User: The target is deoxyuridine 5'-triphosphate nucleotidohydrolase.

Target sequence: MSEENLELKVEKLSADAILPTRGTEQSVGLDLYSNVEATIKPHDRTAIETGIAVAIPRGYYGRVASRSGLSLKFGLEVGAGVIDPDYRGPLVVILYNHSNIEYKVTKGSRIAQLICEKCALPAIVEVAAGSFKSEKDLQTERGTKGFGSTGV

Starting binder sequence: GDDDDEEILEELLAVLEGDDDDDIPDAQLESIFEQLMKLARRRRRRDDSEDDMRELRSIRRDHRRNRRNGRPTSSTIRELTRFLRRLLSQ

Co-folded model of the target and the binder:
Amino acid sequence: MSEENLELKVEKLSADAILPTRGTEQSVGLDLYSNVEATIKPHDRTAIETGIAVAIPRGYYGRVASRSGLSLKFGLEVGAGVIDPDYRGPLVVILYNHSNIEYKVTKGSRIAQLICEKCALPAIVEVAAGSFKSEKDLQTERGTKGFGSTGV
Amino acid sequence: GDDDDEEILEELLAVLEGDDDDDIPDAQLESIFEQLMKLARRRRRRDDSEDDMRELRSIRRDHRRNRRNGRPTSSTIRELTRFLRRLLSQ
């Protein structure tokens, strides 16, 4: 599958959920919309349901990122926000409010953005204690063993 | 306390002074009105506190009329900005 033809498959979990949208053709992020009313108290956080689930393409993960306007004006920041490519559950946005002003989330408002980012999934290879102190020598035996059977 | 209130007023002013007036949805403006009214009520030990409450209610009433008539919020934001600047200068 070429990178030019990547798809983000999206399921609405409620009939009135709004699909992610791209602000312009060159926008990196897809706008995410709230499916609920909520109030984020000053110096607190709230989980906001989007009413959708997504299938992030293989080779990527989904990053839920802050909207710059909300961050600058209202002190909102997205917490956590790693969406694994095999996750099919509800997409939830955690919003922190770092300001002294409560923020009112309205149903259908844009609360965050979703970015599909390329990522590697490396195998984990343990080295012996002390290995990094003596690493400049040929301690690569572990590296050649790190990938189990790549033919599998 | 008075330091906490001034910080809230300064943050509200910064929100309103943004160049993009269309980014403040109606529900957020109503929340701002409620927060300002709570602050004004808490500060009623001053001579002009009743005038502040009266002004806030008038701005809110005009905002609700503008919303019903489909008018933009820019006049509401200007009035609130002027009100906040006056409070912060006291």

All structures and outcomes here are computed predictions, with no experimental check behind them.

What does I8→T in the binder do?

Reply: It is expected to enhance affinity. In the binder's first helix, I8 only grazes the target's loop residue N100, whereas T8 rests against it. A small polar side chain probably suits this asparagine better than a hydrocarbon one. Binder S31 also gains contact with target K104. This variant becomes the parent.

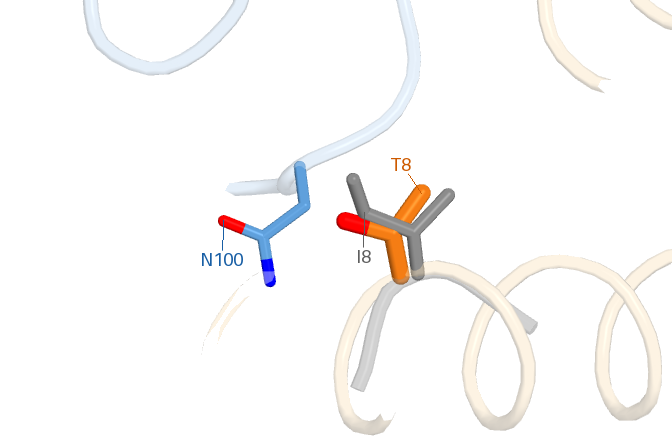
I8→T beside target N100, with the old side chain gray, the new one orange and target residues blue. These views use one predicted model apiece and draw its polar contacts as dashes; the text counts only contacts that most of the models share.

User: What about D22→E in the binder's loop?

Reply: Predicted affinity is essentially unchanged. D22 has no stable contact, while the longer E22 forms a salt bridge with target R67, touches G69 and hydrogen-bonds through its backbone to K73. These additions bring no clear benefit, so the parent stays.

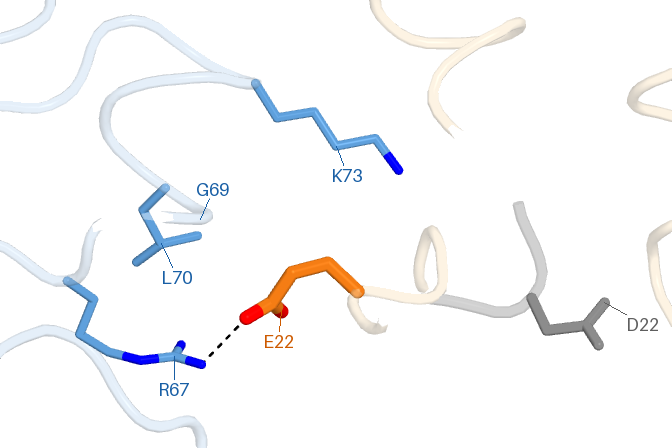
D22→E near target R67, G69 and K73, with the old binder superimposed on the new pose.

User: And E11→L with V15→L?

Reply: This variant is predicted to bind far worse, and no reliable placement on the target emerges. In the parent's first helix, E11 lies against target S99, N100 and I101 and hydrogen-bonds to N100's backbone and side chain, while V15 touches target K73 and F74. Leucine cannot make those side-chain bonds and may be too bulky at 15, but either mutation could be responsible.

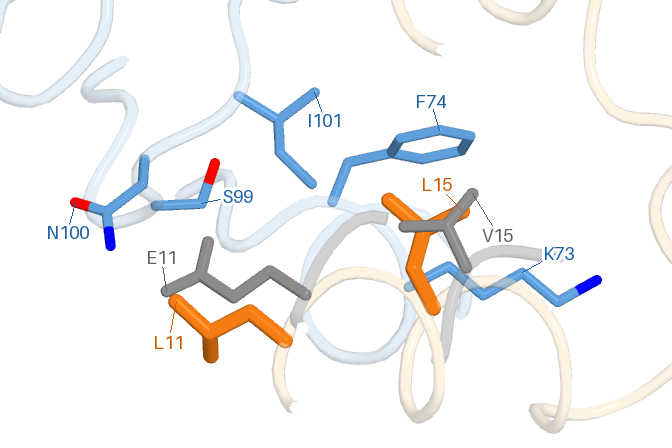
E11→L and V15→L with target K73, F74, S99, N100 and I101.

User: How does D3→A fare?

Reply: It leaves expected affinity about where it was. Neither residue, near the start of the first helix, holds a contact with the target, so the charge seems dispensable. The mutation is not kept.

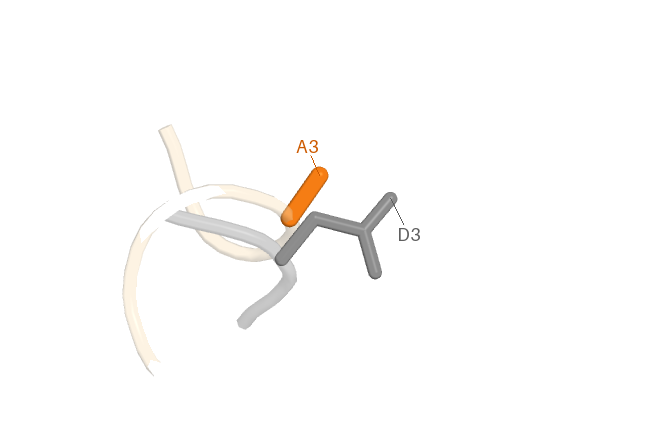
D3→A, with no target residue close enough to draw.

User: What happens with D22→E plus R71→E?

Reply: The pair is predicted to bind much like the parent. E22 again reaches target R67, G69 and K73. Binder position 71 sits in a loop and engages the target with neither charge, which may explain why reversing it matters little. Neither mutation is retained.

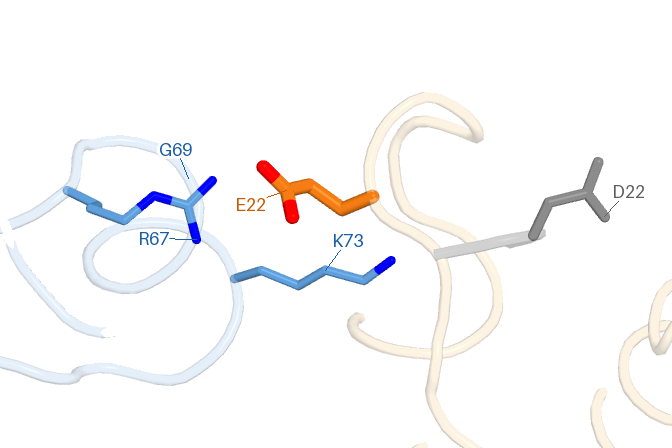
D22→E beside target R67, G69 and K73, with the old binder overlaid on the new pose.

User: And D4→Y together with D22→E?

Reply: No real shift in affinity is predicted. E22 forms its salt bridge to target R67, while position 4, in the first helix, has no lasting contact as aspartate or tyrosine. The parent still carries only I8→T.

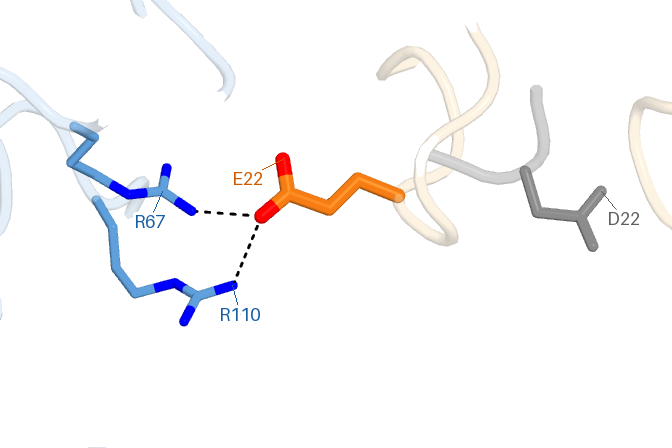
D22→E near target R67 and R110, with the old binder aligned to the new pose.

User: What about D4→Y with E11→Q?

Reply: This pair is expected to enhance affinity greatly. Q11 keeps the contacts with target S99, N100 and I101 and the hydrogen bond to N100's backbone, giving up the one to its side chain. Binder T8 now bonds to N100 and binder Q35 to its backbone, although V15 loses target K73.

Y4 still makes no steady contact, so a neutral amide fitting this loop better than a charged carboxylate is a plausible explanation. However, E11→Q is not tested alone. Both mutations enter the parent.

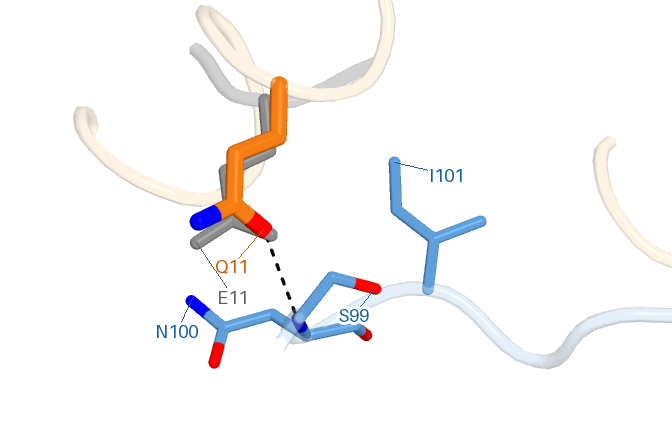
E11→Q against target S99, N100 and I101.

User: What do L12→Y and Q28→K do?

Reply: They are expected to reduce affinity sharply, leaving no trustworthy model of the complex. The parent's L12 touches target I101. Its Q28, in the second helix, lies against target F74, Y103 and K104 and hydrogen-bonds to the backbone of E102 and K104. Lysine can donate hydrogen bonds but cannot accept them as glutamine does, and tyrosine may crowd I101. Their effects cannot be separated here.

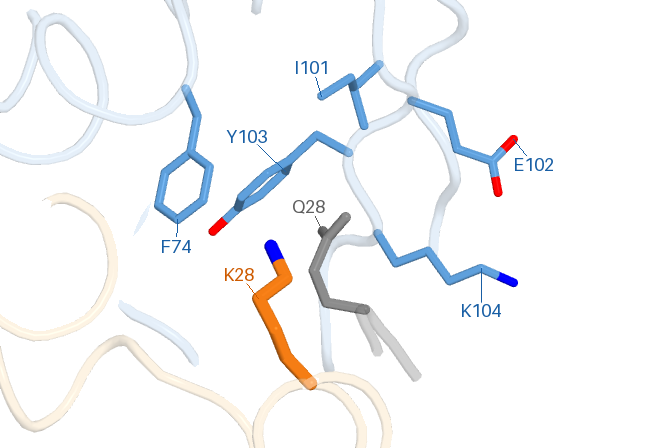
Q28→K with target F74, I101, E102, Y103 and K104.

User: How about V15→A and G18→A?

Reply: The variant is predicted to bind better. V15 touches only target F74, while A15 touches K73 too. In the binder's loop, G18 merely brushes K73, whereas A18 settles against target L72 and K73. Binder I24 and I32 also gain contact with F74, S31 loses its hydrogen bond to target E102, and Q35 switches its bond from the backbone of target N100 to that of E102.

Two methyl groups may allow a closer fit against this target helix, though neither can be credited alone. Both are carried forward.

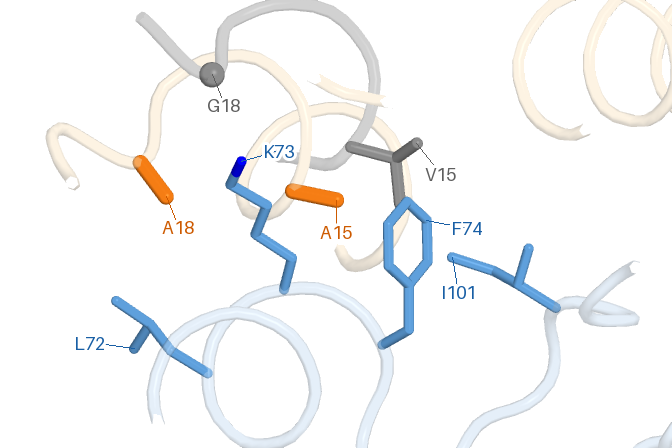
V15→A and G18→A beside target L72, K73, F74 and I101.

User: And L12→V with A15→F?

Reply: Much weaker binding is predicted. V12 still touches target I101, but F15 trades target K73 for I101 while keeping F74. Binder I24 loses F74, and D22 loses its salt bridge to target R67 and its backbone bond to K73. New contacts from binder P25 to target T106 and binder S31 to target E102 do not compensate. The large ring may displace the binder's loop, although shortening L12 could also contribute.

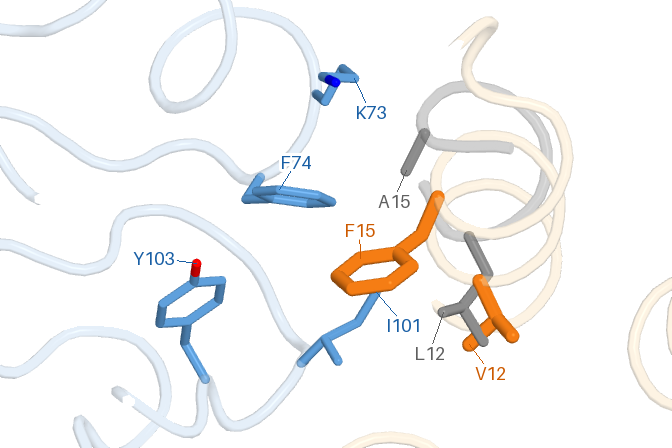
L12→V and A15→F among target K73, F74, I101 and Y103.

User: What happens with D20→N and D22→Q?

Reply: These loop mutations are expected to reduce affinity. In the current parent, D20 forms a salt bridge with target K73, and D22 with target R67 and R110. The amides leave only hydrogen bonds: N20 to K73, and Q22 to the G69 backbone and, through its own backbone, to K73. This basic patch appears to prefer negative charge, so the parent stays.

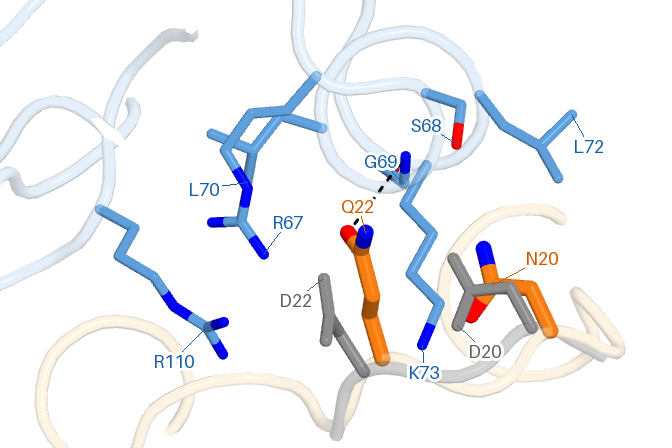
D20→N and D22→Q near target R67, G69, K73 and R110.

User: What about D22→E with L39→I?

Reply: Together they are predicted to bind better than the parent. E22 keeps the salt bridge to target R67 and the backbone bond to K73, but loses R110. Position 39, in the second helix, has no steady target contact before or after. Elsewhere, binder Y4 comes to rest on target N100 and binder E7 hydrogen-bonds to it.

The contacts at the mutated positions do not explain the gain, and D22→E makes little difference in an earlier parent. Both mutations are kept.

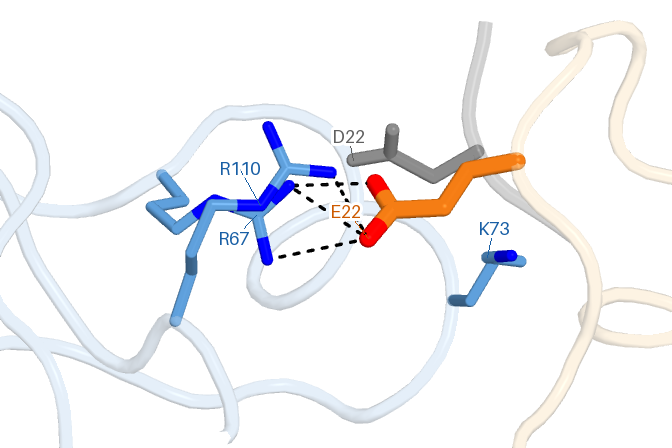
D22→E with target R67, K73 and R110.

User: How do E7→D and D23→P fare?

Reply: Expected affinity hardly moves. E7, in the first helix, touches and hydrogen-bonds to target N100, which the shorter D7 scarcely reaches. Loop position 23 has no stable contact as either residue. The parent is unchanged.

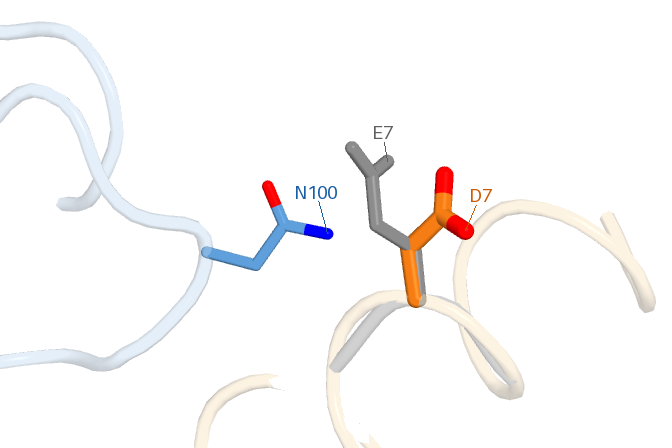
E7→D next to target N100.

User: And Q11→D?

Reply: It is predicted to bind worse. D11 hydrogen-bonds to both the backbone and side chain of target N100 and touches I101, but no longer reaches S99. Binder Y4 stops resting on N100, and E7 and T8 lose their bonds to its side chain, though T8 gains one to its backbone. The shorter, charged residue seems to unsettle its neighbors, so Q11 stays.

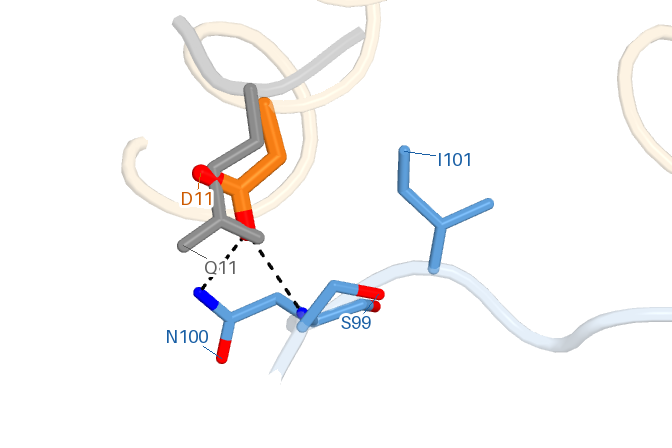
Q11→D beside target S99, N100 and I101.

User: What does E7→D do alone?

Reply: Predicted binding stays about level. D7 again gives up the hydrogen bond and nearly all contact with target N100, suggesting that this bond contributes little. The parent keeps E7.

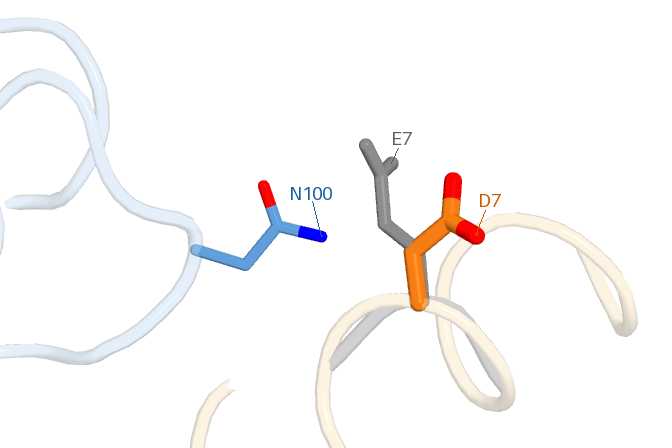
E7→D shown with target N100.

User: What about A18→I with Q28→K?

Reply: A large drop in affinity is expected, and the binder finds no convincing pose. Isoleucine may be too large where A18 meets target L72 and K73. Lysine replaces the glutamine that touches target F74 and Y103 and bonds to the E102 and K104 backbone. Both variants containing Q28→K fare very poorly, which casts suspicion on it, but each includes another mutation.

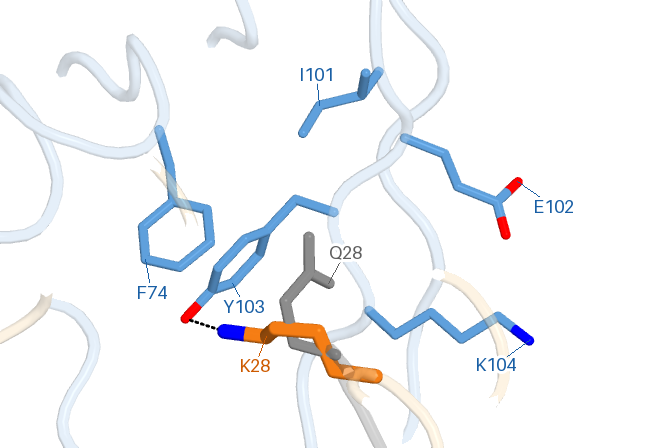
Q28→K near target F74, I101, E102, Y103 and K104.

User: And Y4→D with Q11→E?

Reply: Restoring these starting residues is expected to reduce affinity. Y4 now rests on target N100 and hydrogen-bonds to it through the binder's backbone, and D4 does neither. E11 keeps glutamine's contacts and adds a bond to the N100 side chain, but binder E7 and T8 lose theirs. As with D11, an acid here may compete with its neighbors for N100, though losing the tyrosine could matter too. The parent stays.

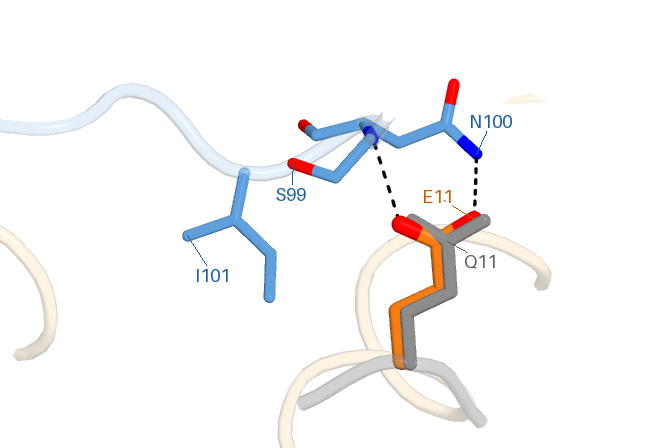
Q11→E with target S99, N100 and I101.

User: Which design comes out best overall?

Reply: The one combining D4→Y, I8→T, E11→Q, V15→A, G18→A, D22→E and L39→I. It is predicted to bind far better than the starting design, with a confidently modelled interface.

Final binder sequence: GDDYDEETLEQLLAALEADDDEDIPDAQLESIFEQLMKIARRRRRRDDSEDDMRELRSIRRDHRRNRRNGRPTSSTIRELTRFLRRLLSQ

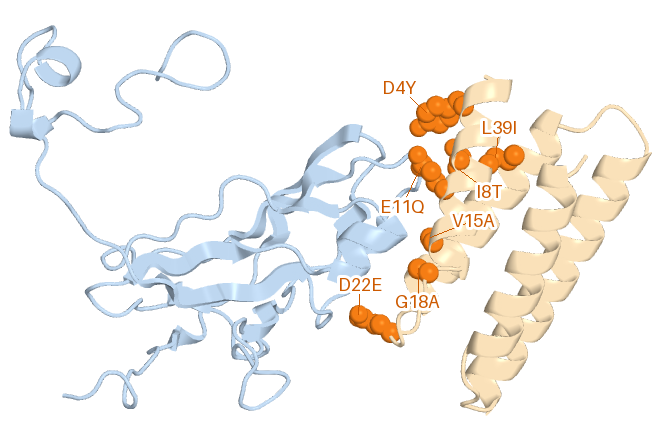
The final complex, with the target pale blue, the binder pale orange and side chains that differ from the start as orange spheres.

User: What does this target want from a binder?

Reply: Around the target's S99–I101 loop, the predictions favor neutral polar side chains: threonine at binder position 8 and glutamine at 11, supported by Y4 on N100 and L12 on I101. Against target L72, K73 and F74, they favor alanines at 15 and 18, with binder I24 and I32 adding hydrophobic contact to F74.

They also favor acids at binder positions 20 and 22, facing target K73 and R67, and keeping binder Q28, which bonds to the target backbone at E102 and K104, with binder Q35 also bonding at E102. Binder positions 3, 7, 23 and 71 tolerate the substitutions tried.

The predictions argue against shortening and charging position 11 with aspartate, and against neutralizing both loop acids. On the evidence of paired mutations only, they also disfavor leucine or glutamate at 11, replacing L12, bulky residues at 15 or 18, and lysine at 28.